Scientist: The target is a DUF3151 domain-containing protein from Actinomycetes: MLAEGALADDKTVTAYAYARTGYHRGLDQLRRHGWKGFGPVPYSHQPNRGFLRCVAALARAAAAIGETDEYGRCLDLLDDCDPAARPALGL

The starting binder is this nanobody: QVQLVESGGGLVQAGGSLRLSCAASGSIGTINNMGWYRQAPGKQRELVAAILSGGSTDYADSVKGRFTISRGNAKNTVYLQMNSLSVEDTAVYYCAASVDVRLKSSGGPFLHAYWGQGTQVTVSS

This is the structural model for those sequences.
């Protein structure tokens, strides 16, 4: 994901924007394949990894710009998708 | 925050019926999809039924024709009518809801999933 490579001052705001876009695109793709917005999205399943990495990148970017509510919700979403995702993604 | 409270579980003889209810309470966001999962001892939690915000429904193959999911007029309550129950339906049943939460930040709505505490359904032979 482009977000992972853009974390610094102006790059932090850019990383946040990229992560937000990746989150929405990944969410749309999951919904098209039947995900109801709850239930498992395993990190071990390769097609899911892009979405989960985008959520992790969004969490890091949110933390960097002081958006603590969004940071917490990103972590909650990762845990709901797959409890192994946070450790695998370094969160 | 949204809280989900299930009710209607219990002990029933095979062939019998139960109706589960789940009410969402609290504030913040729009409840979109709601559904029921179940988990039998030693098994993974599995989808039973879901009802989408537009009213369409989805069922696990094992319950089609026996279970019916429906939604209350206020859209914050979901029901699961369970008919022709067998011992294989014994499980803890969990209500789930997908909620679009509006963040303080300039971003759009953010998806958040909520789960109930579960209600035990036990089917005796």
């Amino acid at each position: 994901m482009l977000a992972e490579g853009a974390l610094a001052d102006d790059k932090t705001v850019t990383a946040y924007a990229y992560a937000r876009t990746g989150y929405h695109r990944g969410l749309d793709q999951l919904r098209r394949h039947g995900w109801k917005g709850f239930g498992p999205v395993p990190y071990s399943h390769q097609p899911n990894r892009g979405f989960l990495r985008c959520v992790a990148a969004l969490a890091r970017a949110a933390a960097a710009i002081g958006e603590t509510d969004e940071y917490g919700r990103c972590l909650d979403l990762l845990d709901d998708c797959d409890p192994a995702a946070r450790p695998a993604l370094g969160l | 925050q949204v809280q989900l409270v299930e009710s209607g579980g219990g002990l029933v003889q095979a062939g019998g019926s139960l109706r589960l209810s789940c009410a969402a309470s609290g504030s913040i966001g729009t409840i979109n999809n709601m559904g029921w999962y179940r988990q039998a001892p030693g098994k993974q939690r599995e989808l039973v039924a879901a009802i989408l915000s537009g009213g369409s429904t989805d069922y696990a193959d094992s319950v089609k024709g026996r279970f019916t999911i429906s939604r209350g007029n206020a859209k914050n309550t979901v029901y699961l009518q369970m008919n022709s129950l067998s011992v294989e339906d014994t499980a803890v049943y969990y209500c789930a809801a997908s909620v679009d939460v509006r963040l303080k930040s300039s971003g759009g709505p953010f998806l958040h999933a909520y789960w109930g505490q579960g209600t035990q359904v036990t089917v005796s032979s």

How does it sit?

Colleague: Nothing here is measured in a lab: the structures and the effect of every mutation are computer predictions. Numbering runs sequentially along each chain, without an antibody scheme. The binder's CDR3 lies against the target's helices, around Y23 and R73. In a target loop, F38 meets CDR3 and framework residues, while K36 meets CDR1 and CDR2.

Scientist: What does F110L do in CDR3?

Colleague: F110 rests against the target's Y23, R73, C74 and L77. The mutation is predicted to be helpful and enters the parent sequence, the best design so far. Leucine keeps Y23 and C74 but trades the others for R20 and E70. A smaller hydrophobic side chain may fit better between these helices.

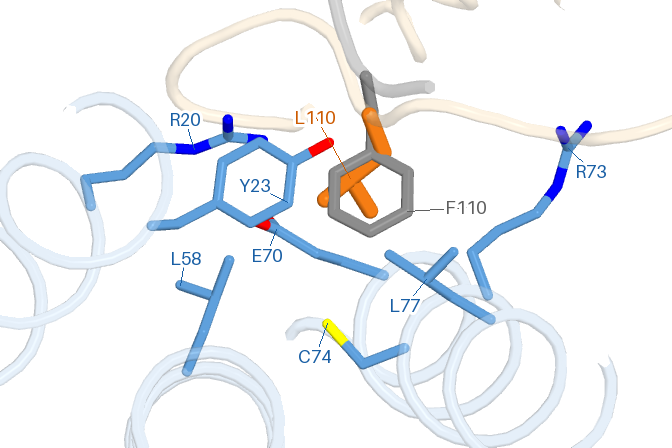
F110L is shown with the old side chain gray, the new one orange and target residues blue, including R20, Y23, E70 and C74. Each close-up shows one of several predicted models, with close polar atoms joined by dashes; the description keeps to bonds found in a majority of the models.

Scientist: And D100E/A113H, both in CDR3?

Colleague: D100 forms a salt bridge with target R31, and A113 touches target F38. The pair is predicted to be very harmful, leaving no reliable binding pose. Histidine may crowd F38, or the longer acid may misplace its charge.

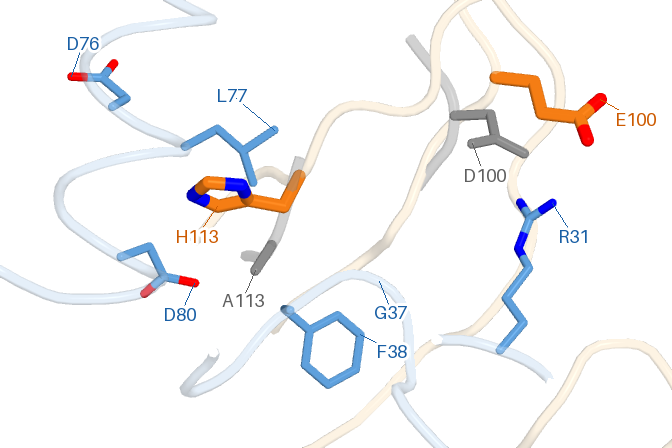
D100E/A113H appears with target residues including R31, F38 and D80.

Scientist: What about G35I/S106Y?

Colleague: G35 in CDR1 grazes target F38, and S106 in CDR3 skims target Y16, R20, E67 and E70. The predicted effect is severely harmful, and the binder cannot be placed with confidence. Either small residue may occupy a spot with little spare room.

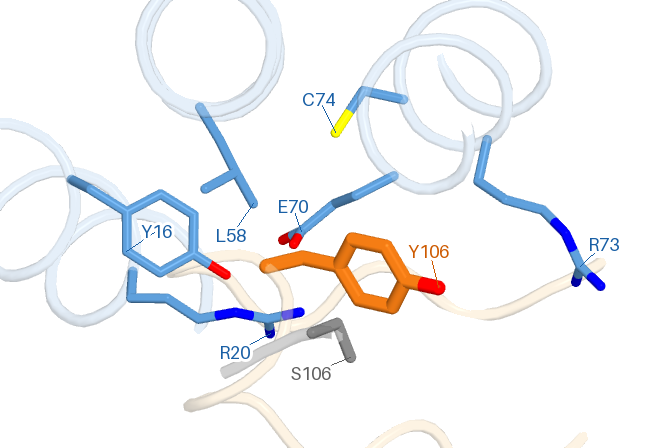
S106Y is overlaid on the parent's pose near target Y16, R20 and E70.

Scientist: How does N33W/G107A fare?

Colleague: N33 in CDR1 hydrogen-bonds to the backbone of target K36 and touches K36 and F38. In CDR3, G107's backbone bonds to target Y16. Together the mutations are predicted to be very harmful, with no trustworthy pose. Tryptophan could disrupt the first bond, or alanine could restrict the loop's shape.

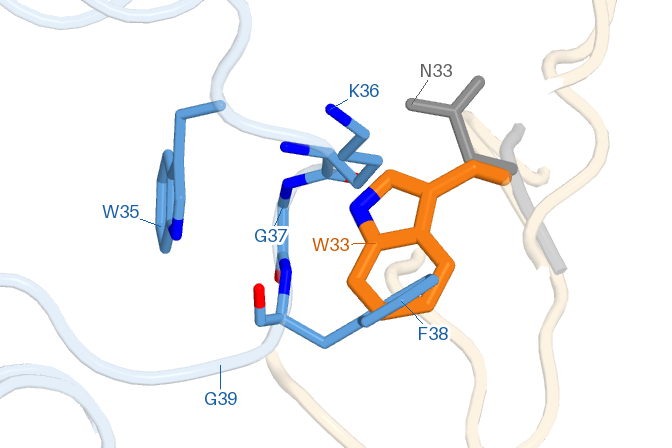
N33W is laid onto the parent's pose beside target W35, K36 and F38.

Scientist: What happens with L52Y in CDR2?

Colleague: L52 only brushes target K36. Tyrosine is predicted to be harmful, although it leans on K36 and hydrogen-bonds to the backbone of target G34. Binder L110 loses its contact with target R20, so the local gain may come at a cost elsewhere.

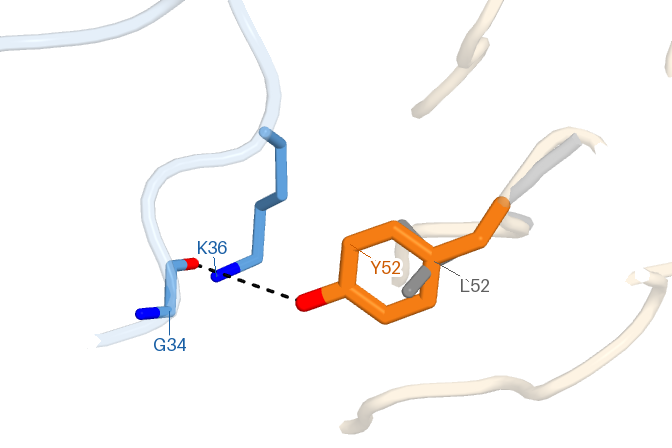
L52Y is shown beside target G34 and K36.

Scientist: And the G35M/G107M mutant?

Colleague: These glycines make the light contact with target F38 and the backbone bond to target Y16. Replacing both is predicted to be strongly harmful, and no dependable pose emerges. Methionine may be too bulky at either site.

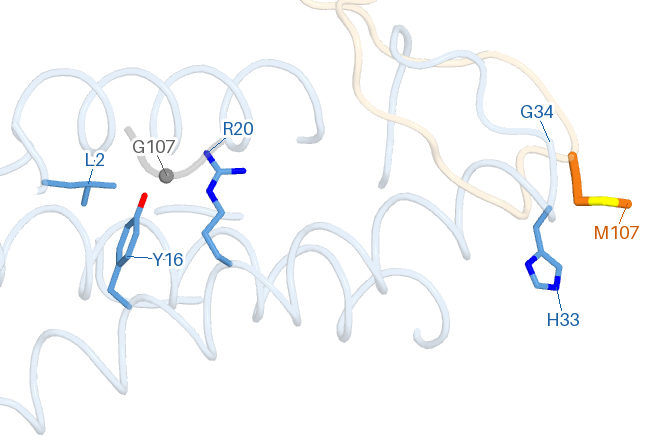
G107M is superimposed on the parent's pose with target residues including L2, Y16 and R20.

Scientist: What does G108H do in CDR3?

Colleague: G108's backbone hydrogen-bonds to target R20. Histidine is predicted to be harmless but no improvement, so the parent sequence stays. It lies against R20 and bonds to target H24 and E70, while binder G107 and P109 lose their backbone bonds to the target. Gains and losses may cancel.

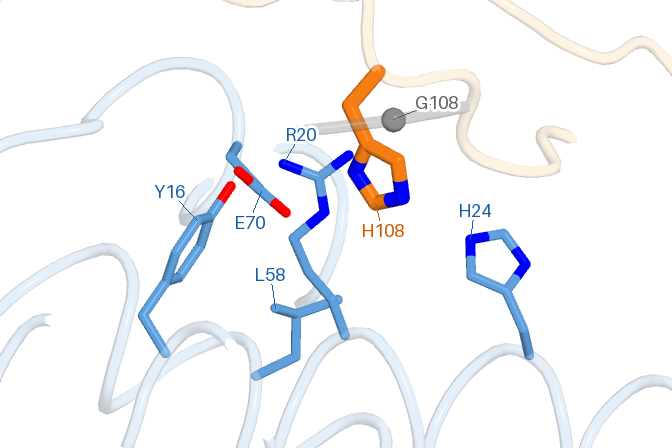
G108H appears among target residues including R20, H24 and E70.

Scientist: And G108D?

Colleague: Starting from the same glycine and its bond to target R20, the predicted effect is again neutral, and the mutation is not kept. Aspartate forms a salt bridge with R20, but bonds to target Y16 and E67 disappear elsewhere, perhaps offsetting it.

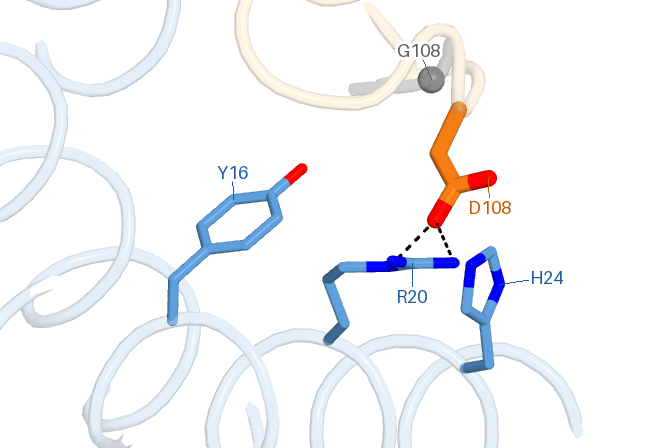
G108D is shown with target Y16, R20 and H24.

Scientist: What about D58T/G107E?

Colleague: D58 in CDR2 makes a salt bridge with target K36, and G107 has its bond to target Y16. This combination is predicted to be very harmful, with the binder's placement unresolved. Threonine cannot supply the negative charge and glutamate lacks glycine's flexibility, so either could be responsible.

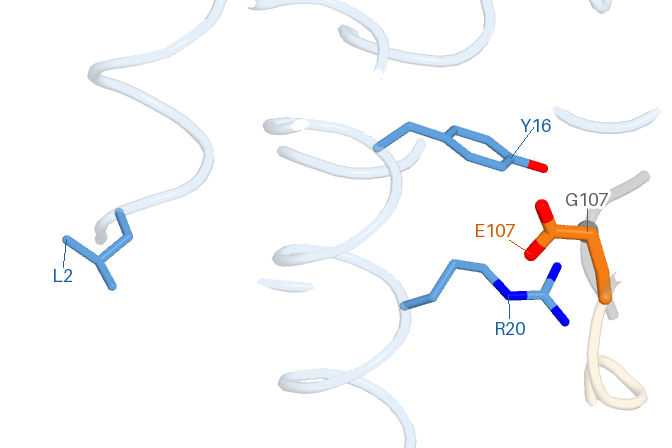
G107E appears with target L2, Y16 and R20.

Scientist: How does M34E/L111Y turn out?

Colleague: M34 in CDR1 hardly reaches target F38. L111 in CDR3 nestles against target W35 and G37, and its backbone bonds to target Y23. The prediction is strongly harmful, without a credible pose. Position 34 usually points into a nanobody's core, where charge is costly, and tyrosine may not fit the leucine's space.

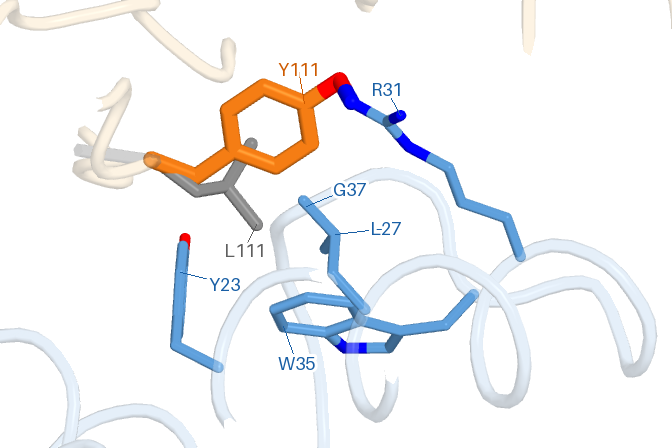
L111Y is shown with target residues including Y23, W35 and G37.

Scientist: And P109Y/A113T in CDR3?

Colleague: P109's backbone bonds to target R20, and A113 sits against target F38. The pair is predicted to be harmful. Threonine keeps F38 and bonds to the backbone of target G37, but tyrosine makes only glancing contacts, and binder G107 and G108 lose their backbone bonds. Removing proline may loosen the loop, though threonine could also shift it.

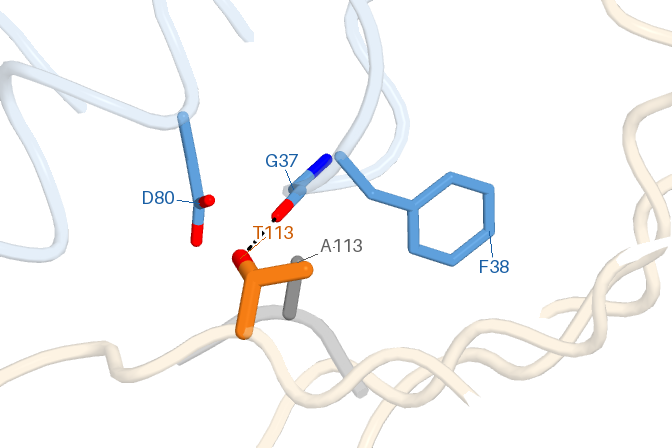
A113T appears beside target G37, F38 and D80.

Scientist: What does G108F/H112T do, also in CDR3?

Colleague: G108 has its bond to target R20, while H112 lightly touches target R73 and D76. These mutations are predicted to be helpful, and both join F110L in the parent sequence. Phenylalanine settles against target R20, Y23, H24 and L58. T112 hydrogen-bonds to R73, as do the backbones of binder V101 and L110. The ring may fill a hollow while the bonds secure R73, but their contributions cannot be separated.

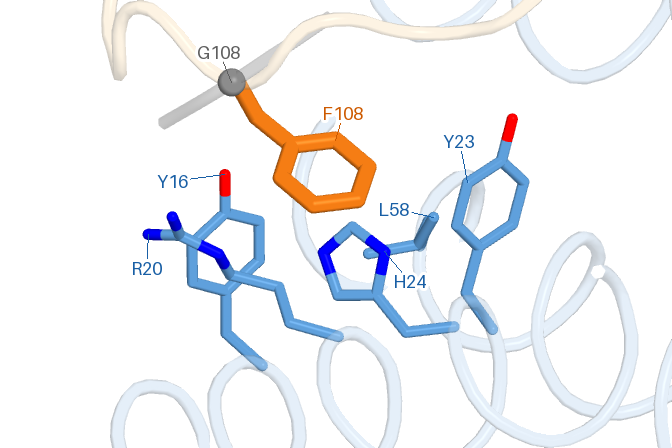
G108F is shown among target Y16, R20, Y23, H24 and L58.

Scientist: What about V101I/L103T in the same loop?

Colleague: V101 touches target R73 besides bonding to it, and L103 contacts target E70 and R73. The predicted effect is helpful, so this mutant becomes the parent sequence. Isoleucine preserves valine's interactions, and threonine retains only E70. A small polar residue may suit this charged surface, but the contacts do not explain the gain.

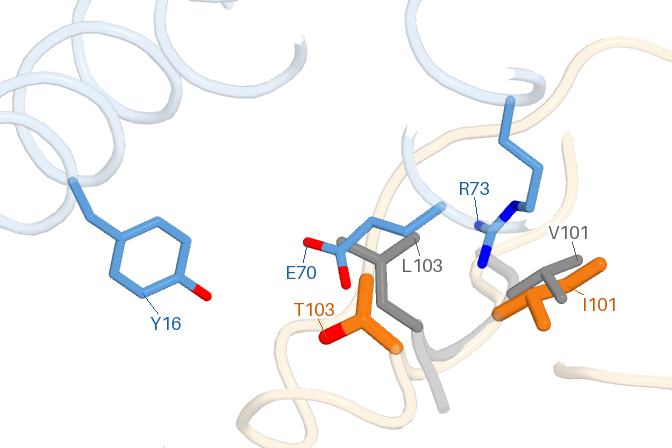
V101I/L103T appears with target Y16, E70 and R73.

Scientist: How does L52Y/K104F fare?

Colleague: L52 now rests on target K36, and K104 in CDR3 grazes target E67 and E70. The pair is predicted to be very harmful, and no convincing pose results. Losing a positive charge near those acids might matter, as might tyrosine's bulk.

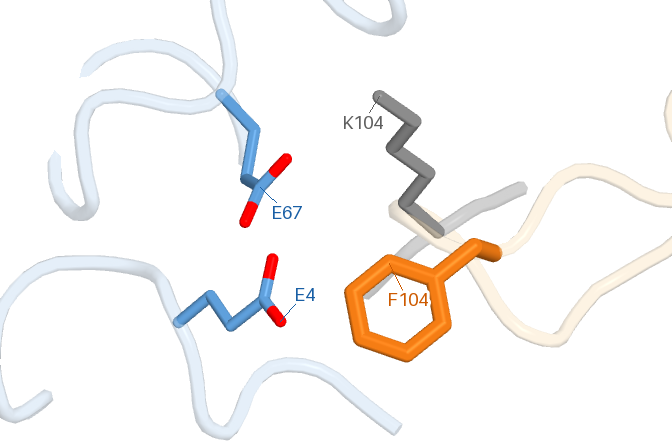
K104F is shown with target E4 and E67.

Scientist: And G54E/A113T?

Colleague: G54 in CDR2 has no consistent target contact, while A113 still meets target F38. The mutations are predicted to be strongly harmful. Glutamate finds no steady partner, threonine exchanges F38 for a hydrogen bond to target D80, and binder D58 loses its salt bridge with target K36. This suggests a shifted grip on the target's loop, which either mutation could cause.

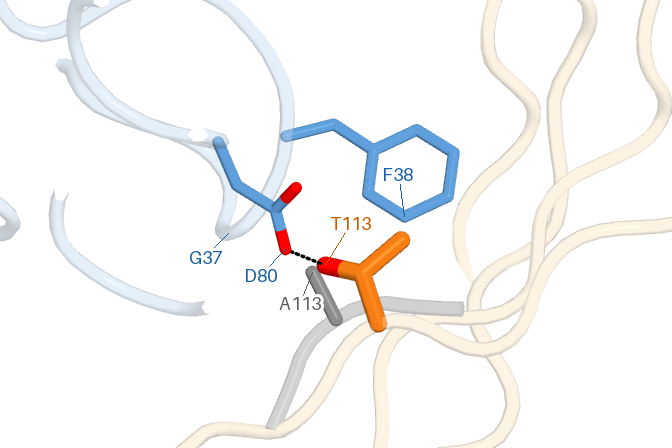
A113T is drawn near target G37, F38 and D80.

Scientist: What does L52Y alone do in this parent sequence?

Colleague: Here it replaces a leucine lying against target K36, and it is predicted to be very harmful. Tyrosine again touches K36 and bonds to target G34's backbone. Binder S105 switches its bond from target E70 to E67, and binder S106 stops leaning on target Y16. These shifts hardly explain so large a drop, but L52Y could by itself account for the L52Y/K104F result.

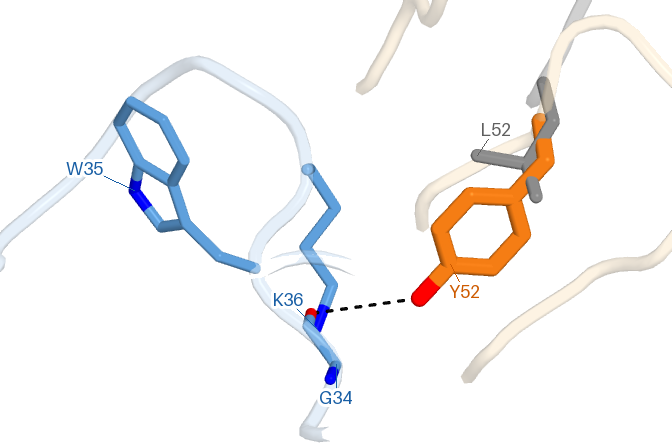
L52Y appears beside target G34, W35 and K36.

Scientist: Which design is best overall?

Colleague: The one carrying V101I/L103T/G108F/F110L/H112T. It is predicted to be far better than the start, with moderate confidence in its interface. Its sequence is: QVQLVESGGGLVQAGGSLRLSCAASGSIGTINNMGWYRQAPGKQRELVAAILSGGSTDYADSVKGRFTISRGNAKNTVYLQMNSLSVEDTAVYYCAASVDIRTKSSGFPLLTAYWGQGTQVTVSS

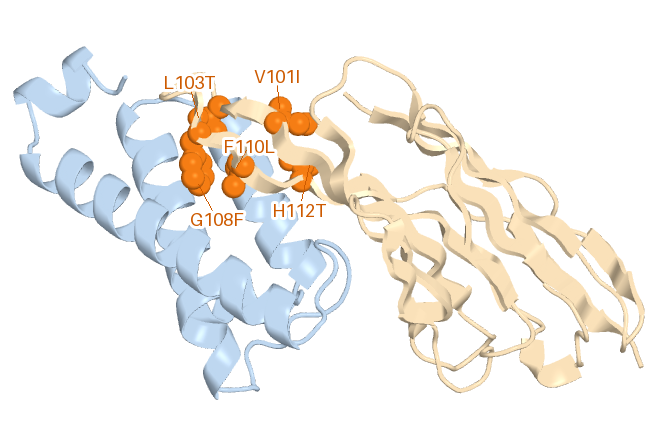
The whole complex shows the target in pale blue and the binder in pale orange, with side chains that differ from the start as orange spheres.

Scientist: What does this target want from a binder?

Colleague: Against the target's helices, the predictions favor leucine over phenylalanine at binder position 110, the only gain traced to a single mutation. They also favor two pairs. One is phenylalanine at 108, against target R20, Y23, H24 and L58, with threonine at 112 bonding to target R73. The other is isoleucine at 101 with threonine at 103, beside target R73 and E70.

At the target's loop, the favored design holds K36 with the binder's polar N33, aliphatic L52 and acidic D58. It surrounds F38 with the binder's aromatic Y37 and W115 and small A96, S98 and A113, and meets W35 with binder L111.

The predictions argue most directly against tyrosine at 52. They also disfavor enlarging binder G35, G107 or A113, though those changes appear only in double mutants. An added hydrogen bond or salt bridge is no guarantee of better predicted binding, so judge each by what happens across the whole interface.